Q: What surface of the target does this nanobody cover?

A: It covers a patch of helices, loops and a short stretch of strand on aminodeoxychorismate lyase from Acinetobacter, where nonpolar and charged side chains lie together.

Q: The target sequence is: MQCFKNAQPVLDISLLDRAFHYGDGCFTTGRIRNNVIELEDLHLARLKLACEKLHLNVNLELINQSIEKLKLEHKILNGTFKIVISRGEGQRGYSLPEHDADFWFYFYSKETQDFQYELIQAGVLTQSIGLLAPNLVGVKSLNRLEQVLLKKEADEKKWAEALVTDIQGSVVEGVSSNCFVRINNTWITPELRYNGVHGIMRTEILLRMKQQGISCEQRRINQNEIPNIRSLFFCNALSPMKIVTELNSEQLNTQACIDLFHHLQLNQIR

The starting nanobody is: QVQLVETGGGLVQPGGSLRLSCTASGFDSSDYDYTWYRQAPGKQRELVAVIIDAFGYTNYTDSVRGRFTISRDNTKNMVYLQMNSLKPEDTAVYYCNVDDPSSWGQGTQVTVSS

Here is the predicted structure of the unmutated complex.
Amino acid sequence: MQCFKNAQPVLDISLLDRAFHYGDGCFTTGRIRNNVIELEDLHLARLKLACEKLHLNVNLELINQSIEKLKLEHKILNGTFKIVISRGEGQRGYSLPEHDADFWFYFYSKETQDFQYELIQAGVLTQSIGLLAPNLVGVKSLNRLEQVLLKKEADEKKWAEALVTDIQGSVVEGVSSNCFVRINNTWITPELRYNGVHGIMRTEILLRMKQQGISCEQRRINQNEIPNIRSLFFCNALSPMKIVTELNSEQLNTQACIDLFHHLQLNQIR
Amino acid sequence: QVQLVETGGGLVQPGGSLRLSCTASGFDSSDYDYTWYRQAPGKQRELVAVIIDAFGYTNYTDSVRGRFTISRDNTKNMVYLQMNSLKPEDTAVYYCNVDDPSSWGQGTQVTVSS
């Protein structure tokens, strides 16, 4: 793991950093392959919106500077990255400090190959998530405690992913992924109006579905519709499709997901 | 379900401009994706432009990039397609879509002819 703060190598973080004290920032995680950030335009668009909503002033061109410095130490960049935008150092209290935000770039070197779909067993978690404040909807903030507790339940049940509901009884997403379901021969993904993560891969899949003329509804899915699910997959920026073979021990149709994976060419992400 | 009404089409000379409007009803969220498609005579319906609401992200098919701009009015559930530097190959019926329903409205005709 290598880490850059504002495109300079670093081994530590300030004791006064508001990301540590308050989760005062936002982030994105993705894959670098052959020196290229996959889906870079979507990652930058999501970060830009988050920075606008959080009033973070940051130079996103630092992504290029960070990559160029990594290239000095690597013949070719392959692996995963994490970008963190932190408010930076601040005094006690919630008032905003008078300085630019810090741009953090983490690189984890790893062999990469074309994406493959995975087959998993899953279930529905008993813990629910809440609703976000309206001005925080769409922000992938550093405040991830709900997901930490959901992951604990999923690990106890030995599920790599699981369906998560909210306090209103809506199906929202997976623990660290978005979800797509097939009900009555229709693809549906939750609308994510009040919570959930507006995922990079979810967005790419929806765009490719539109380009290929494949219908997908973005709507509320009530938890009482879960027995009607005939196909289900999870997706995130590091895995375009985790196909569910069984949901709470009920068999699902995996072929519809496999066909979609190939039709959309999800093995080829740029 | 969702109702979509496209307006603003017409006859225009090459190099001219038009602004298409889409009024969407039956939902009330600014978090949906809004898409313009077009269909020329004898051709398949093709994607023209998309605005991905959650990010404010826009994307375009290559043939219109730099000439067309998709935008929205967050207060009115309205989506626009500003079409500049129009060419004869832009002649088509233009449709808007909000969540890729199985049905399509009548669309709005754009004709680019000298």

How do they meet?

A: The structures and binding outcomes here are all computer predictions, not measurements. Numbering runs sequentially along each chain, not by an antibody scheme.

In the binder's CDR2, Phe55 rests against target Leu42, Ala45, Arg46, His198, Ile200 and Thr203. Binder Tyr57 lies against target Asp41, Leu42 and Ala45, and binder Ala54 against target His198. In CDR1, Asp28 forms a salt bridge with target Arg193, and Asp33 hydrogen-bonds to target Gln218. Framework Leu47 meets target Gln211, and CDR3 Asp100 meets target Ser215. Each step edits the best binder so far, called the reference, and is compared with it.

Q: What does p.Phe55Thr do?

A: It is predicted to diminish binding. The phenylalanine ring spans a largely nonpolar patch, whereas with threonine the binder cannot be placed reliably. A small, partly polar side chain probably covers that patch poorly. The starting design remains the reference.

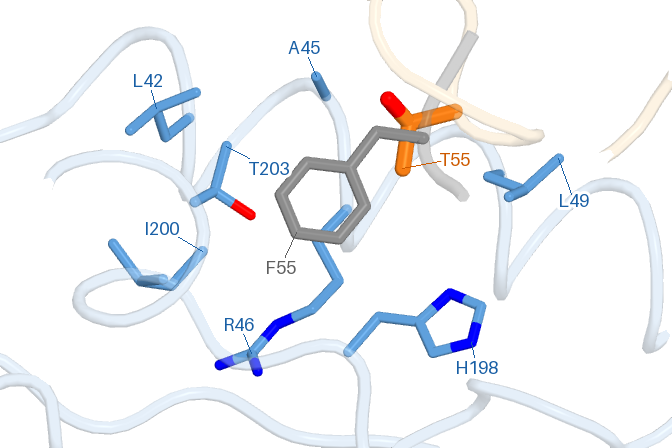
The edit p.Phe55Thr, with the old side chain gray, the new one orange, and target residues including Leu42, Arg46 and Ile200 blue. The close-ups each come from a single predicted structure, whose polar contacts are dashed; the text counts only contacts that most of the models share.

Q: And p.Phe55Tyr/p.Tyr57Lys?

A: The modelled interface deteriorates sharply, and the pair is dropped. There is no dependable pose from which to read new contacts. A hydroxyl at binder position 55 may be costly to bury, and lysine at 57 removes the ring beside target Leu42, but this step cannot separate the two effects.

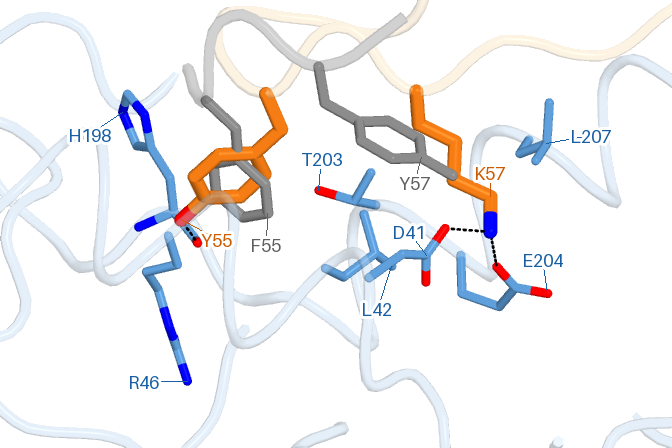
The edits p.Phe55Tyr/p.Tyr57Lys, with target residues including Asp41, Leu42, Arg46 and Thr203.

Q: What about p.Phe55Asn?

A: Predicted binding diminishes greatly, so phenylalanine stays. Again the binder's placement is uncertain. An amide needs hydrogen-bond partners when buried, and the side chains of target Leu42, Ala45 and Ile200, which meet the original ring, offer none. That is a plausible cause.

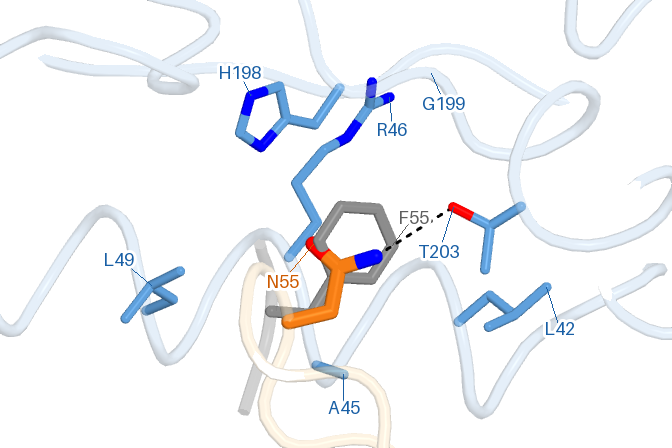
The edit p.Phe55Asn, with target residues including Leu42, Ala45, Arg46 and His198.

Q: How does p.Tyr57Thr fare?

A: The modelled interface deteriorates severely, and the reference stands. Tyrosine lays a broad face against target Asp41, Leu42 and Ala45, while the threonine variant has no trustworthy pose. This single edit shows that position 57 matters in its own right, perhaps because it takes a large ring to cover that stretch of helix.

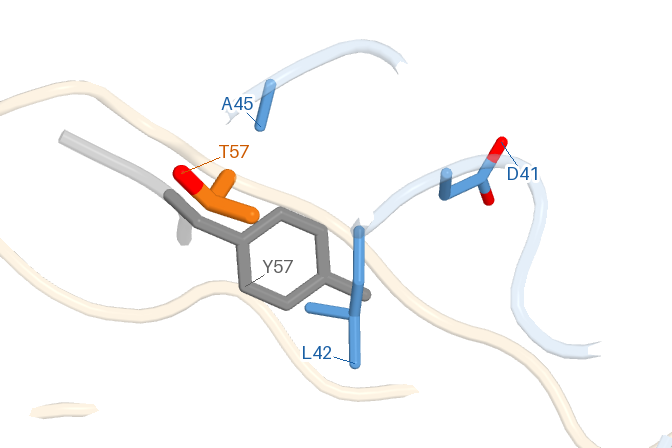
The edit p.Tyr57Thr, with target Asp41, Leu42 and Ala45.

Q: What happens with p.Ala54Thr/p.Phe55Leu?

A: Predicted binding is about unchanged, and the pair is not kept. Binder Thr54 meets target His198 just as alanine does. Binder Leu55 covers less than the ring, resting on target Arg46 and Thr203, and binder Asp33 gains a salt bridge to target Lys210. In this combination, a nonpolar side chain at 55 seems sufficient without being aromatic.

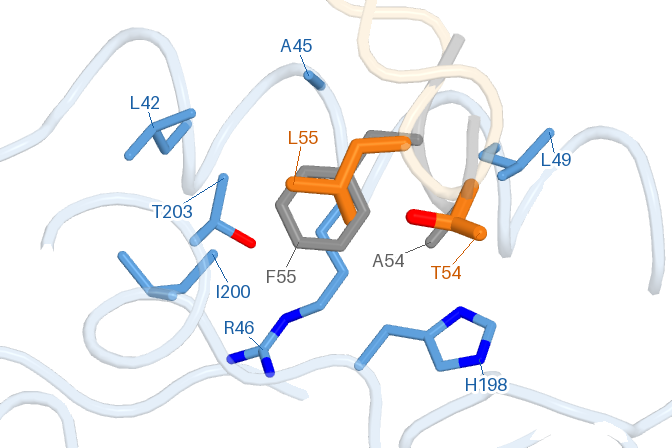
The edits p.Ala54Thr/p.Phe55Leu, with target residues including Arg46, His198 and Thr203.

Q: And p.Asp31Gly/p.Phe55Leu?

A: This pair is predicted to boost binding and becomes the reference. Binder Leu55 again settles against target Arg46 and Thr203, while binder residue 31 only grazes target Arg193, before and after. Glycine may give CDR1 useful freedom, but the contacts do not explain the gain, and neither edit is tested alone.

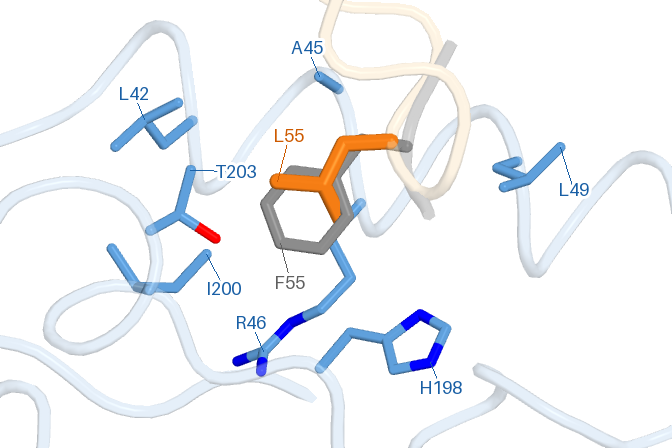
The edit p.Phe55Leu, with target residues including Leu42, Arg46 and Thr203.

Q: What does p.Ser30Asn do?

A: The modelled interface holds roughly steady, so serine stays. A glancing contact with target Arg193 becomes a hydrogen bond from the binder's backbone. Such a bond does not require an asparagine side chain, which may be why the edit adds little.

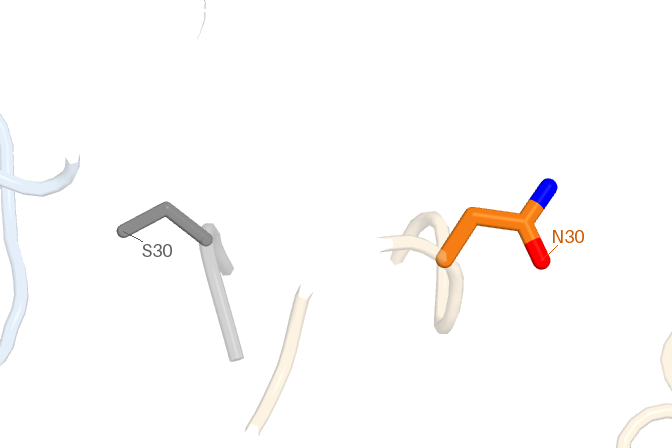
The edit p.Ser30Asn, with the old binder laid onto the new pose and no target residue near enough to draw.

Q: How about p.Asp33Met?

A: It leaves predicted binding much the same and is not carried forward. Aspartate's salt bridge to target Lys210 and hydrogen bond to target Gln218 give way to methionine's nonpolar contact with target Leu206, Leu207 and Lys210. Binder Tyr32 gains a hydrogen bond to target Thr203 and contact with Leu206 and Gln218, while binder Leu47 and Ile52 lose target Gln211 and Thr203, respectively. The gains and losses appear to cancel.

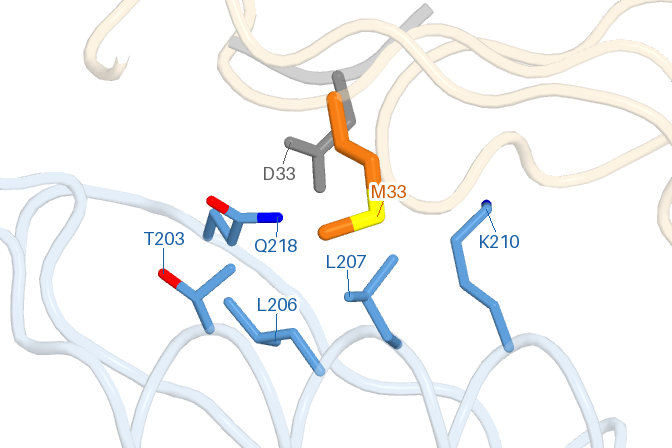
The edit p.Asp33Met, with target residues including Leu206, Leu207, Lys210 and Gln218.

Q: And p.Gly56Arg?

A: The modelled interface improves, and Arg56 joins the reference. Glycine has no lasting contact here, whereas arginine lies along target Leu49 and forms a salt bridge with target Glu52. Its hydrocarbon stem and positive tip likely suit a nonpolar residue with an acid just beyond it. Binder Asp99 also gains a salt bridge to target Lys210.

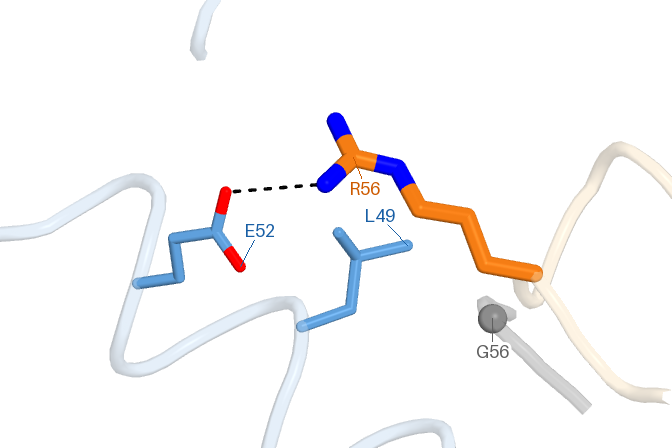
The edit p.Gly56Arg, with target Leu49 and Glu52.

Q: What comes of p.Asp28Thr/p.Pro101Val?

A: Together they are predicted to boost binding, and both are kept. Binder Asp28 by now only brushes target Arg193, and Thr28 has no stable contact, nor does either residue at 101. Elsewhere, binder Ser29 gains a hydrogen bond to target Arg193, and binder Tyr32 settles against target Glu191 and Arg193, although Asp99 loses its salt bridge. The benefit may come indirectly through loop shape, and cannot be assigned to either edit.

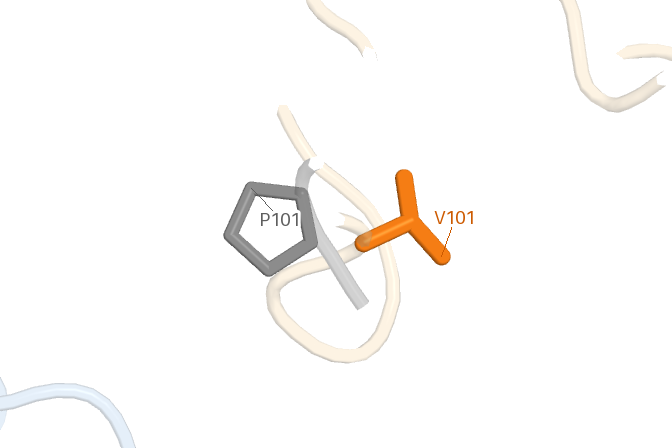
The edit p.Pro101Val, with no target residue close enough to show.

Q: What about p.Gly31Asp/p.Asp99Glu?

A: Predicted binding diminishes, so the reference is unchanged. Neither original residue has a steady contact. Binder Asp31 now skims target Arg193, and binder Glu99 skims target Cys216 and Gln218. The backbone of binder Ala54 gains a hydrogen bond to target His198, but binder Tyr32 loses target Glu191. This fits a preference for glycine at 31, though the longer acid at 99 could equally be responsible.

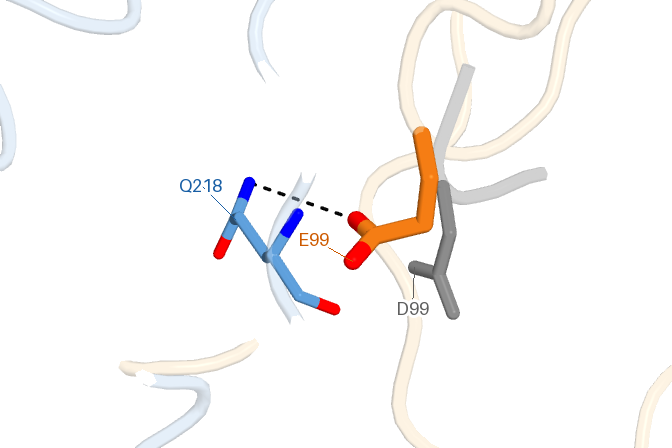
The edit p.Asp99Glu, with target Gln218.

Q: How does p.Asp100Gly fare?

A: The modelled interface improves, making this the reference. Binder Asp100 gives up the salt bridge it has at this stage with target Lys210, and glycine only lightly meets target Cys216 and Glu217. However, binder Asp99 now rests against target Gln218, with a hydrogen bond between their backbones, and binder Ser29 nestles against target Arg193. Glycine's flexibility probably lets CDR3 approach the target strand, outweighing the lost charge pair.

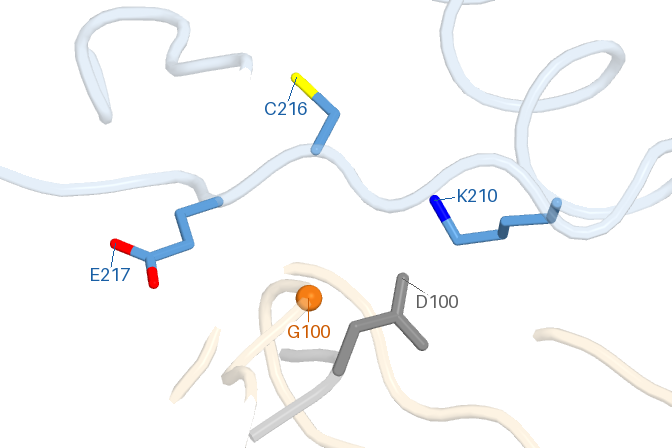
The edit p.Asp100Gly, with target Lys210, Cys216 and Glu217.

Q: And p.Ile52Tyr/p.Gly100Tyr?

A: The pair is predicted to diminish binding and is set aside. Binder Tyr52 keeps isoleucine's contacts with target Thr203 and Leu207 and adds a hydrogen bond to the latter's backbone. Binder Tyr100 stays peripheral, grazing target Glu217 and Gln218. Meanwhile, binder Ser29 and Tyr32 lose their close fit with target Arg193 and Glu191, respectively. Added bulk at either position may shift CDR1.

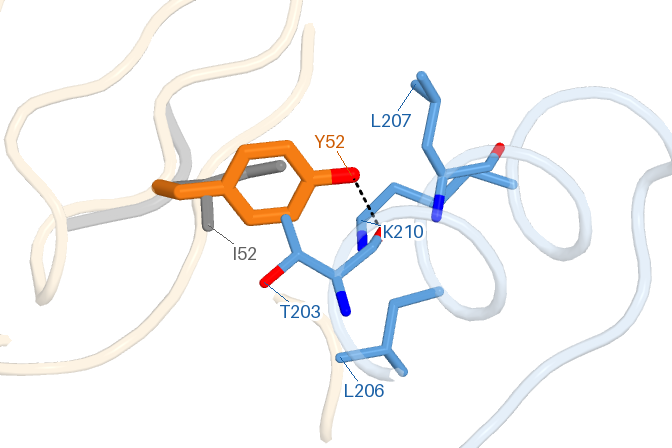
The edit p.Ile52Tyr, with target Thr203, Leu206, Leu207 and Lys210.

Q: What does p.Tyr32Lys do?

A: The modelled interface deteriorates, so tyrosine stays. It lies against target Glu191, Arg193 and His198 and hydrogen-bonds to the backbone of target Leu192, whereas lysine scarcely reaches target Glu191 and Gln218. Binder Ser29 and Ser30 lose contacts with target Arg193, and binder Leu47 with target Lys210, although binder Asp99 gains a hydrogen bond to target Gln218. A flexible, charged chain apparently cannot brace CDR1 as the ring does.

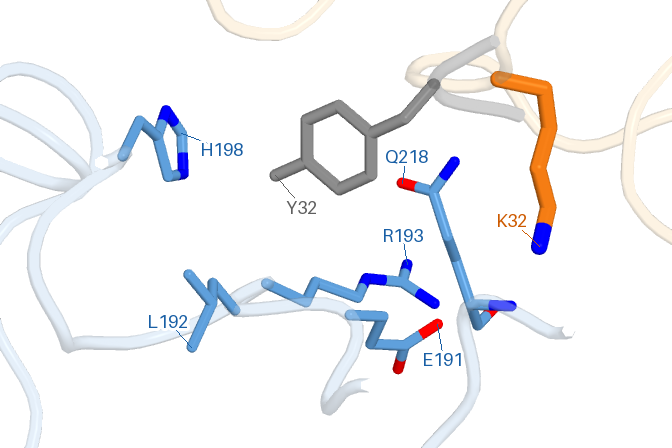
The edit p.Tyr32Lys, with target Glu191, Leu192, Arg193, His198 and Gln218.

Q: Which design is best overall?

A: It is the one carrying p.Asp28Thr/p.Asp31Gly/p.Phe55Leu/p.Gly56Arg/p.Asp100Gly/p.Pro101Val. Its predicted binding is far better than the starting design's, and its interface is modelled with confidence.

Its sequence is: QVQLVETGGGLVQPGGSLRLSCTASGFTSSGYDYTWYRQAPGKQRELVAVIIDALRYTNYTDSVRGRFTISRDNTKNMVYLQMNSLKPEDTAVYYCNVDGVSSWGQGTQVTVSS

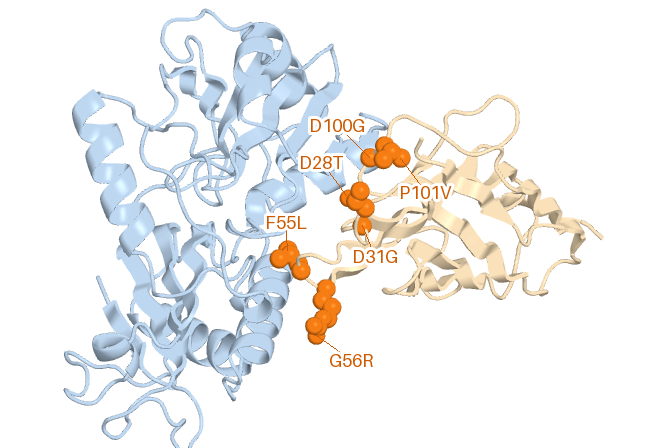
The whole final complex, with the target pale blue, the binder pale orange, and side chains that differ from the start as orange spheres.

Q: So what does this target want from a binder?

A: In CDR2, the predictions favor a sizeable nonpolar residue at 55, leucine or phenylalanine, against target Arg46 and Thr203. They also favor arginine at 56 reaching target Glu52, and tyrosine at 57 over target Leu42.

In CDR1, they favor tyrosine at 32 against the target loop around Arg193. Position 33 accepts either aspartate or methionine beside target Lys210. In CDR3, glycine at 100 is preferred, apparently so that the neighboring backbone can pair with target Gln218. Binder Thr28, Gly31 and Val101 have support only as members of paired edits.

The predictions argue against small polar residues at 55, threonine at 57, lysine at 32, and tyrosines at 52 and 100 together. An added hydrogen bond or salt bridge does not ensure a better modelled interface, so each needs weighing against the contacts lost elsewhere.